# Fitting a helical minibinder to a PRD domain

How does a small helical protein hold on to a surface that is partly oily and partly charged? It must cover the nonpolar side chains while finding partners for the polar groups it takes away from water. That is the problem posed by our target, a PRD domain protein from Erysipelotrichaceae. The structures and binding outcomes here all come from computation, and none is a measurement.

The target: MSETKGGCFLMQDHYVITKLINNNVVFSTDAGGREIIVFGKAVGFGKKRGEGIDNSKIIKVFEPSDTKEKNFLMNLVEDIDPVYIDITTKIIALFESRLHCKVNVMMNISLSDHIHNAVRNKQEGFQVPLDILEEVKTMYPREFLIAKEGLDLIEKETRTTLSEDEAGYIVLHYINAQGQHFRSDAKIRLLFQEHVIQKIEQVYDVKLDHLSVYYSRFLTHLSFLAARLHDGQLLEASQSTLYPLLVQKYPRLEACTEMIAEIILNEFHMPVGEEEKGYLALHIHNLLKNLKMEESTDEATFK

The starting binder, 67 residues long: MSKKEEEKEEFRGIMAFSLIFQFLPFPGTEDGKKILEAIEEFEEKGDFDSLLKLYRLVKEAQKRRRQ

Predicted starting complex, target first:
């Protein structure tokens, strides 16, 4: 629901259908009379021109600013199959509920298109192998298990059994949808995360529990960092009291954070300041504390 | 960059990412060569025109394989 301008009226803003494209896509207009595209699960089902849209069904309202954007959107939304929108809505809900996160809603669109194509390929006897499947399984085992449940949903709805390579692709779509300012390949994020995890395990001489929610949350923080590194939008270089305080108490944390900063310099050509080091150190500390590895290893060392 | 423009850039990136994975079975074919060029163009320009070109090439290649 939205409110009218002026703020004094409690009036439900609603979209009136100007053109019905399919069950999930309709045209409407904004307050200025410009054409908008309303995408949502069953937003057009049982509807006619002139009728209102149920706002609770809206996934995304596109406000194309030019002909180029409108042309792309029309090609995209006319090809979307409602079966795959329904499937991906459920898959996204699994990720969000189990991992306590939000993903970019555009994953609903991009993953629907991908899964539709994967199902068609499989029905024609063809599957696309994922060359980094083992890395995905190793680095994101919890997410991979969720994605395998997604394959069960796909099989139920399409009668098509997809290989676990497709669960890997679902995880990569999830990784790519976690950040907002990130356009690089999810493979780049995964390889960076793998390098950081290996360094932490090396410095602390431990094996992190890859099935823990704390591990998954840490990977999410690394994804946000990778997005900032790719865009060159590091946290402001200012006086940070957090990093000096953390590393004063935990000397191995300083060594680990400095080695990861070196990885970032070598791989992204970006020197990190104390604000980013504070961010890294805080999340490494919390990861190890919540997994109780800092207590069993680090505390014993420093006693 | 405005918040609305950042959202549109992110949208374009999410879609291109998905299309790139649909390219993977085609390298070395005539379609694969055209798609690779379109990927490189999108990485340079990042606009809706280059994204639409990529989208159409991938979809046409998929259709040709099914025939």
């Amino acid at each position: 629901m939205s409110e009218t301008k002026g703020g004094c009226f409690l009036m439900q803003d609603h979209y009136v259908i100007t053109k019905l494209i399919n069950n999930n896509v309709v045209f409407s207009t904004d307050a200025g009379g410009r054409e908008i595209i309303v995408f949502g699960k069953a937003v057009g089902f049982g509807k006619k021109r002139g009728e209102g849209i149920d706002n609770s069904k809206i996934i995304k309202v596109f406000e194309p600013s030019d002909t180029k954007e409108k042309n792309f959107l029309m090609n995209l939304v006319e090809d979307i199959d409602p079966v795959y929108i329904d499937i991906t809505t459920k898959i996204i809900a699994l990720f969000e509920s189990r991992l306590h996160c939000k993903v970019n809603v555009m994953m609903n669109i991009s993953l629907s298109d991908h899964i539709h194509n994967a199902v068609r390929n499989k029905q024609e006897g063809f599957q696309v192998p994922l060359d980094i499947l083992e890395e995905v399984k190793t680095m994101y085992p919890r997410e991979f298990l969720i994605a395998k449940e997604g394959l069960d949903l796909i099989e139920k709805e399409t009668r098509t059994t997809l290989s676990e390579d497709e669960a890997g692709y679902i995880v990569l779509h999830y990784i790519n949808a976690q950040g907002q300012h990130f356009r690089s390949d999810a493979k780049i994020r995964l390889l960076f995360q793998e390098h950081v995890i290996q360094k932490i395990e090396q410095v602390y001489d431990v094996k992190l529990d890859h099935l823990s929610v704390y591990y998954s949350r840490f990977l999410t923080h690394l994804s946000f960092l990778a997005a900032r590194l790719h865009d060159g939008q590091l946290l402001e270089a200012s006086q940070s009291t957090l990093y000096p305080l953390l590393v004063q108490k935990y000397p191995r944390l300083e060594a680990c954070t400095e080695m990861i900063a070196e990885i970032i310099l070598n791989e992204f050509h970006m020197p990190v300041g104390e604000e980013e080091k504070g961010y890294l150190a805080l999340h490494i500390h919390n990861l190890l504390k919540n997994l109780k590895m800092e207590e069993s290893t680090d505390e014993a060392t420093f006693k | 960059m405005s918040k609305k423009e950042e959202e549109k850039e992110e949208f374009r990136g999410i879609m291109a990412f998905s299309l790139i994975f649909q390219f993977l079975p085609f390298p070395g074919t005539e379609d694969g060569k055209k798609i690779l060029e379109a990927i490189e163009e999108f990485e340079e320009k990042g606009d809706f025109d280059s994204l639409l070109k990529l989208y159409r090439l991938v979809k046409e290649a998929q259709k040709r394989r099914r025939q």

The binder meets the target through its first and third helices. We compare each candidate with the running best, initially this starting design.

## 1. Pro25 to Asn

The binder's Pro25, in the first helix, rests against Val128 in a target loop. What does changing it to Asn do to predicted affinity?

It falls sharply, and the candidate cannot be placed reliably on the target. Losing proline's rigid, nonpolar ring may cost more than an amide can repay in this setting.

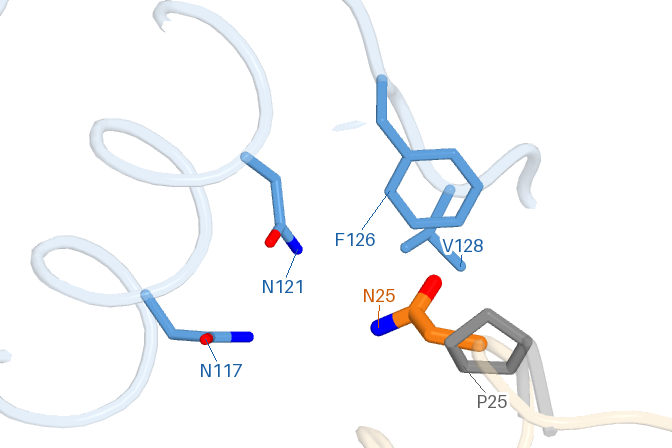
Pro25 to Asn, overlaid on the starting pose, with the old side chain gray, the new one orange, and target residues Asn117, Asn121, Phe126 and Val128 blue. Here and below, any dashes link polar atoms that lie close in one sampled model; some don't hold up in repeat predictions, and the text doesn't count them.

## 2. Ile14 to Phe, Met15 to Val, Leu51 to Phe

In the first helix, Ile14 touches the target's Asn104 and Met106, and Met15 its Phe72, Leu76, Ile109 and Ser110. Leu51, in the third helix, also meets target Phe72. With Phe14, Val15 and Phe51, is modelled binding weaker or stronger?

Weaker. Phe14 additionally reaches the target's Ser110, Ala177 and Phe182, and Phe51 stays on Phe72, but Val15 keeps only Leu76. Valine may be too short here, though we cannot separate the three changes.

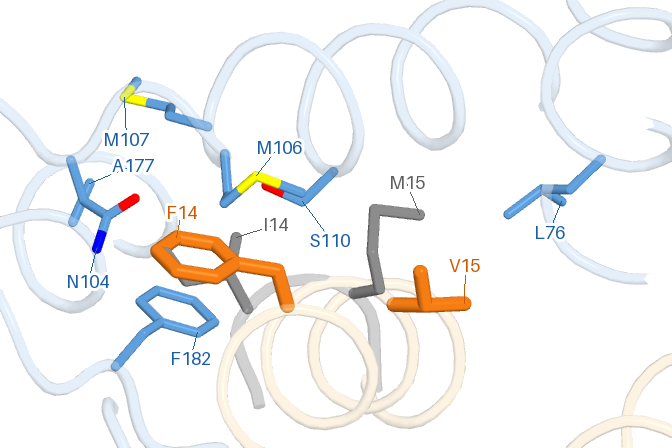
Ile14 to Phe and Met15 to Val, with target Leu76, Asn104, Met106, Ser110, Ala177 and Phe182.

## 3. Gln22 to Arg, Phe48 to Leu

Gln22, in the first helix, hydrogen-bonds to the target's Asp113. Phe48, in the third, lies against its Lys68, Glu69 and Phe72. Would Arg22 with Leu48 be a gain or a loss for predicted binding?

A large loss, with no dependable model of the complex. Either change, or both, could be responsible.

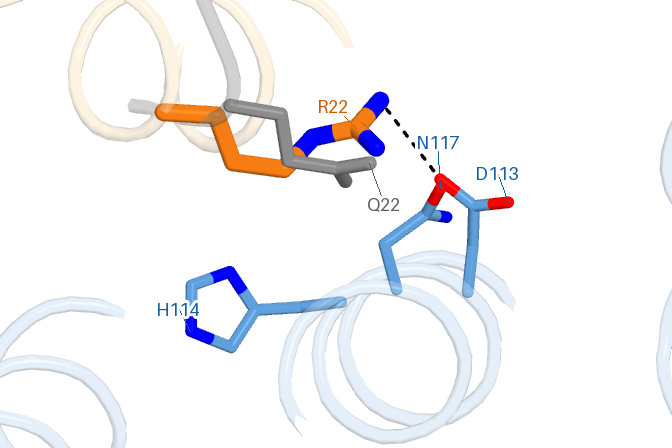
Gln22 to Arg, with target Asp113, His114 and Asn117.

## 4. Gln22 to Arg, Pro25 to Asn

These changes sit about a helical turn apart, where the binder meets the target's Asp113 and Val128. Is the binder improved by making them together?

It appears not: predicted binding worsens greatly, and the placement is uncertain. In the starting design, Arg22 does not rescue Asn25.

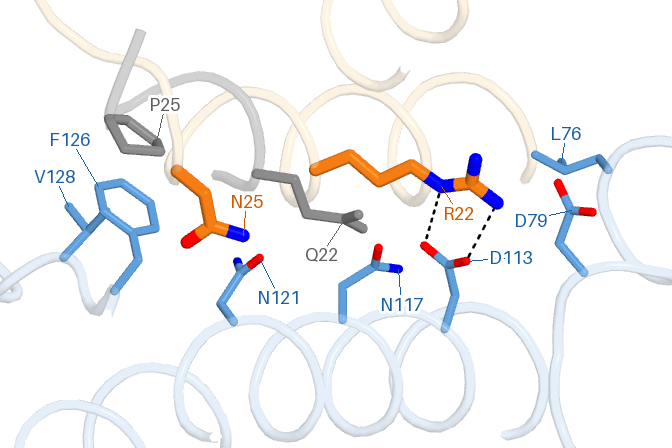
Gln22 to Arg and Pro25 to Asn, with target Asp113, Asn117, Asn121, Phe126 and Val128.

## 5. Glu7 to Ser, Gln62 to Asp

Glu7, early in the first helix, only grazes the target's Lys60. Gln62, in the third, hydrogen-bonds to its Asn117. How do Ser7 and Asp62 affect computed affinity?

It drops steeply, and no trustworthy complex emerges. Asp may be too short to reach Asn117, and both replacements are poorer helix formers, but neither is tested alone.

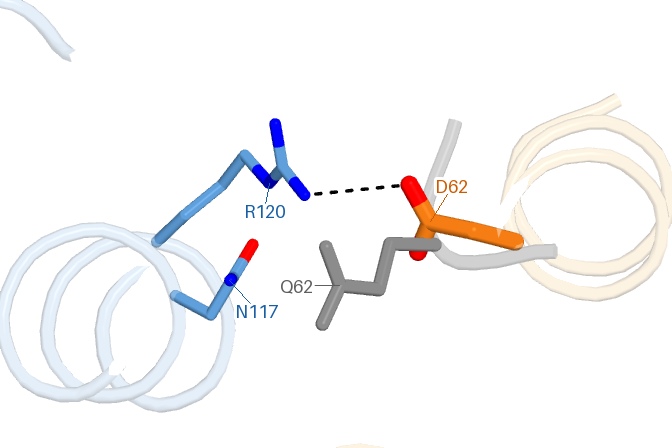
Gln62 to Asp, with target Asn117 and Arg120.

## 6. Gln22 to Arg

Now the binder's hydrogen-bond partner for target Asp113 becomes Arg, with nothing else changed. Do we expect weaker or stronger binding?

The prediction is far weaker, without a settled binding position. Opposite charges look well matched, but the longer side chain may not be accommodated among these particular neighbors.

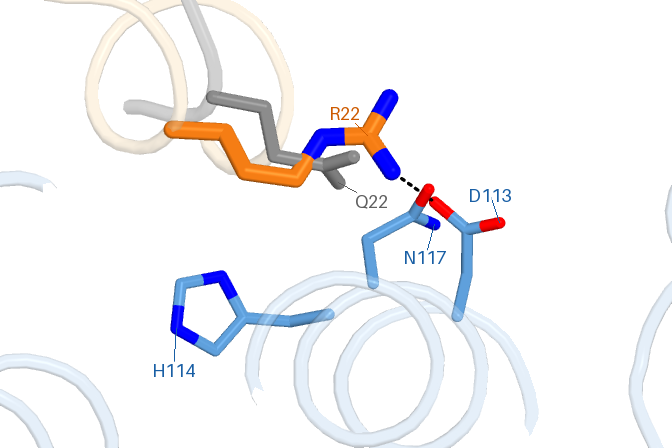
Gln22 to Arg, beside target Asp113, His114 and Asn117.

## 7. Glu6 to Asp, Arg66 to Tyr

Glu6, in the first helix, brushes the target's His181. Arg66, ending the third, touches its Glu124 and the like-charged Arg120. Are Asp6 and Tyr66 a gain or a loss in the model?

A heavy loss, leaving the docking in doubt. Tyr would remove repulsion from Arg120 but also attraction to Glu124, and Asp6 may weaken its helix.

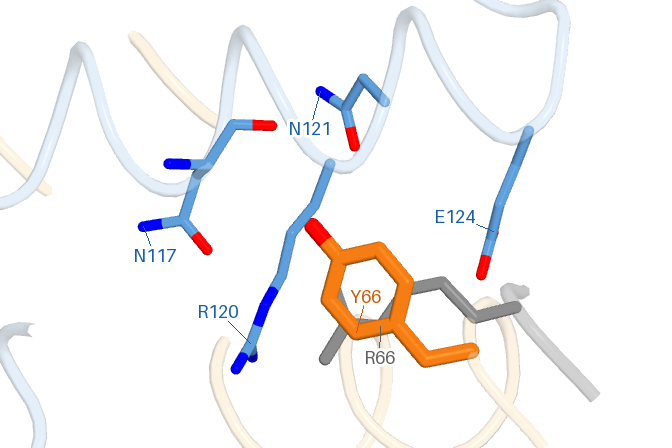
Arg66 to Tyr, with target Asn117, Arg120, Asn121 and Glu124.

## 8. Leu19 to Ile, Gln22 to Asp, Phe48 to Lys

Leu19, in the first helix, skims the target's Asp113, to which Gln22 hydrogen-bonds. Phe48 covers its Lys68, Glu69 and Phe72. Do Ile19, Asp22 and Lys48 improve the binder?

Apparently not: predicted binding is much worse, with no credible arrangement of the two proteins. Like charges are plausible culprits, with Asp22 near target Asp113 and Lys48 near target Lys68.

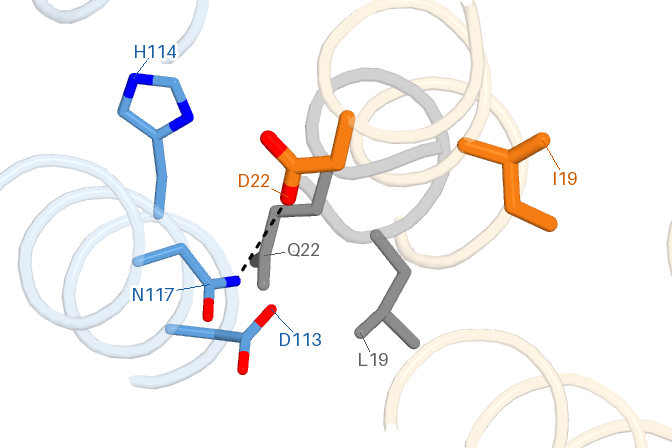
Leu19 to Ile and Gln22 to Asp, with target Asp113, His114 and Asn117.

## 9. Phe48 to Leu

Here only the binder's ring against target Lys68, Glu69 and Phe72 is replaced, by a smaller nonpolar side chain. What happens to predicted affinity?

It decreases, and the modelled position is unreliable. Leu probably covers less of this target helix, a cost that nothing here offsets.

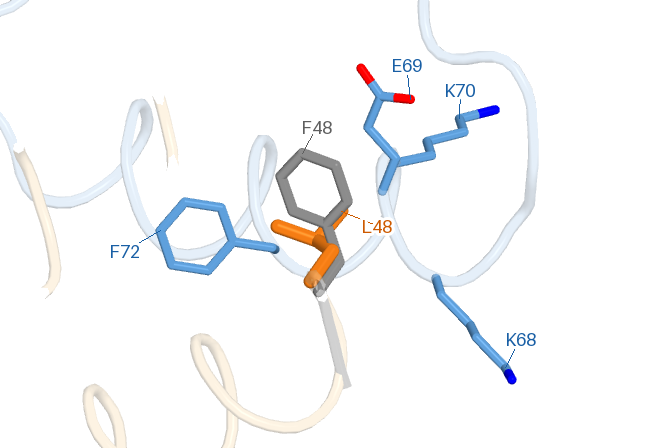
Phe48 to Leu, overlaid on the starting pose, with target Lys68, Glu69 and Phe72.

## 10. Ile14 to Glu

The binder's Ile14 sits against the target's Asn104 and Met106. With Glu there, is computed binding weaker or stronger?

Much weaker, and no convincing complex forms. A likely reason is that the carboxylate would give up water to lie against methionine, which cannot balance its charge.

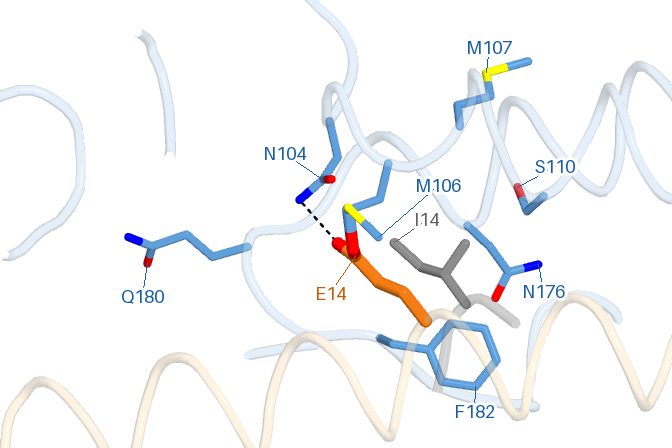
Ile14 to Glu, with target Asn104, Met106, Met107 and Ser110.

## 11. Pro25 to Arg

We return to the binder's proline beside target Val128. Would Arg be a gain or a loss for predicted binding?

A large loss, again without a secure placement. Since Asn also fares badly, the starting design may depend on proline's shape or backbone restraint. That design remains the running best.

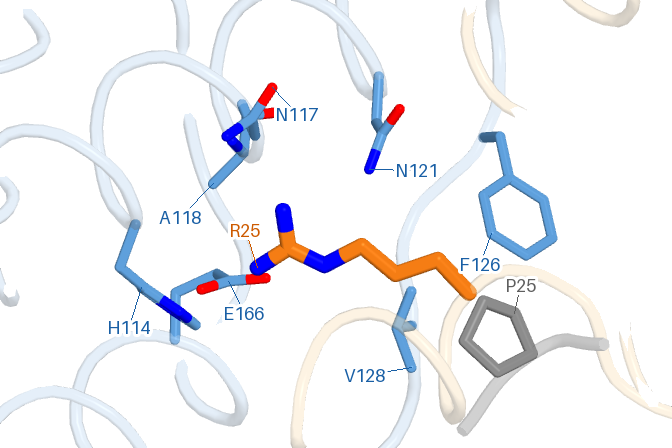
Pro25 to Arg, with target Asn117, Asn121, Phe126, Val128 and Glu166.

## 12. Lys8 to Arg, Phe48 to Leu

Lys8, in the first helix, hydrogen-bonds to the target's Ser65 and the backbone of Glu63, and forms a salt bridge with Glu69. Phe48 meets target Lys68, Glu69 and Phe72. Is the binder improved by Arg8 with Leu48?

It appears so: predicted binding strengthens, and both changes enter the running best. Arg8 leans on Ser65 without those earlier polar bonds, while Leu48 keeps Lys68 and Glu69 but loses Phe72. These contacts do not explain the gain. Because Leu48 alone is a loss, Arg8 seems to matter, by itself or through the pairing.

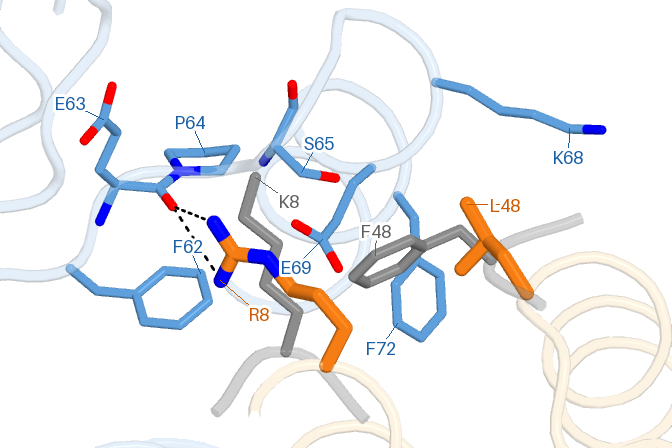
Lys8 to Arg and Phe48 to Leu, with target Glu63, Ser65, Lys68, Glu69 and Phe72.

## 13. Phe21 to Leu

In the running best, the first helix's Phe21 touches Tyr169, Leu172 and His173 on a target helix. How does Leu affect modelled affinity?

It increases, and we keep the change. Leu21 retains Tyr169 and Leu172 but lets go of His173. Farther away, the binder's Glu7 gains a salt bridge to target Lys60, and Arg8 reaches target Phe62. Perhaps the smaller side chain lets the whole helix settle differently.

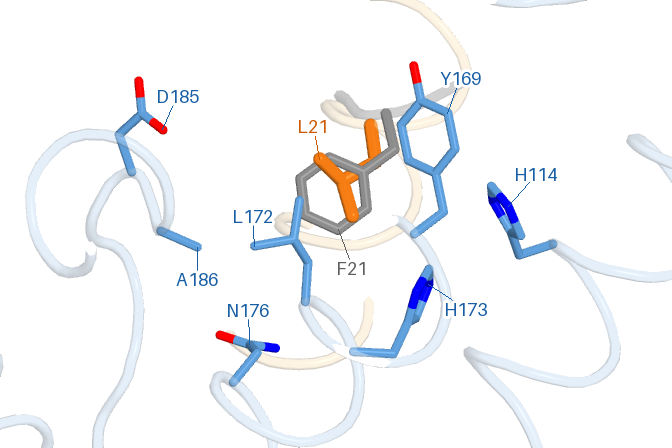
Phe21 to Leu, with target Tyr169, Leu172 and His173.

## 14. Met15 to Leu, Gln22 to Arg, Pro25 to Asn

In the running best, Met15 touches the target's Leu76 and Ser110, Gln22 hydrogen-bonds to its Asp113 and touches His114, and Pro25 rests on its Val128. With Leu15, Arg22 and Asn25, is predicted binding weaker or stronger?

Stronger, and all three are kept. Leu15 meets target Ile109, Arg22 forms a salt bridge with Asp113 and touches Asn117, and Asn25 hydrogen-bonds to Asn117 and Asn121 while lying against Phe126.

Arg22 and Asn25 are heavy predicted losses in the starting design, singly and together. Leu15, the earlier changes, or both may allow the helix to sit where these polar groups find partners. No single change can take the credit.

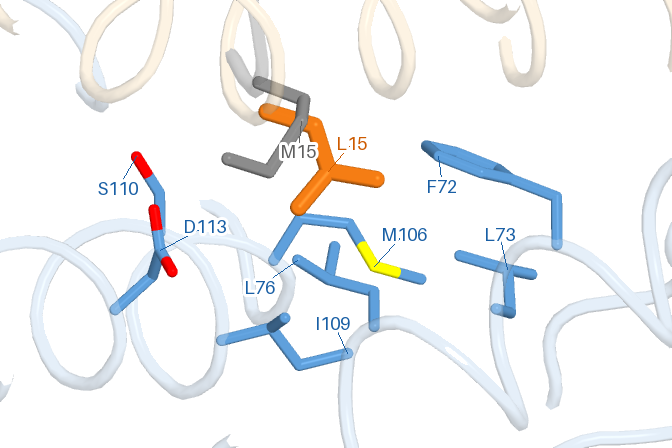
Met15 to Leu, with target Phe72, Leu76, Met106, Ile109 and Ser110.

## What the predictions favor

That candidate is the best overall. It carries Arg8, Leu15, Leu21, Arg22, Asn25 and Leu48, has a confidently modelled interface, and is predicted to bind far better than the start.

Its sequence: MSKKEEEREEFRGILAFSLILRFLNFPGTEDGKKILEAIEEFEEKGDLDSLLKLYRLVKEAQKRRRQ

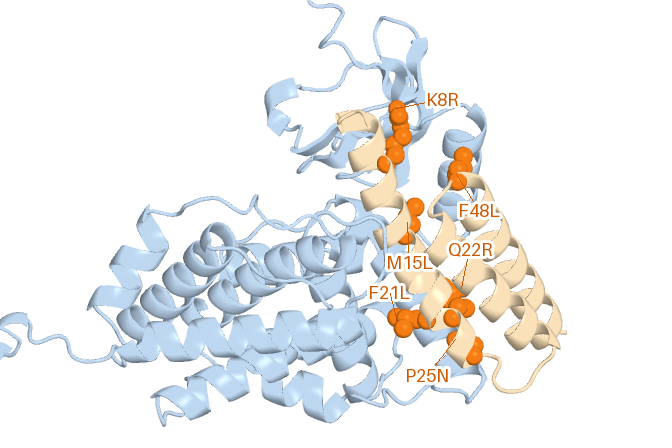
The final complex, with the target pale blue, the binder pale orange, and side chains that differ from the start as orange spheres.

The predictions favor nonpolar side chains along the binder's first helix: Phe11 and Ile14 against the target's Met106, Leu15 against Ile109, Phe17 against Leu172 and His173, and Leu21 against Tyr169. In the third helix, Leu51, Leu52 and Tyr55 cover target Phe72. Bigger is not always better, as Leu is preferred to Phe at binder position 21.

Around this core, the favored design supplies matched polar partners. The binder's Glu7 pairs with target Lys60, Arg22 with Asp113, Lys59 with Asp79, and Arg65 and Arg66 with Glu124, while Asn25 and Gln62 hydrogen-bond to Asn117.

The predictions argue against an acid at binder position 14 and, less certainly because other changes accompany them, against acids at 22 and 62 or valine at 15. They also argue against introducing Arg22, Asn25 or Leu48 alone into the starting design: each is favored only in combination with other changes.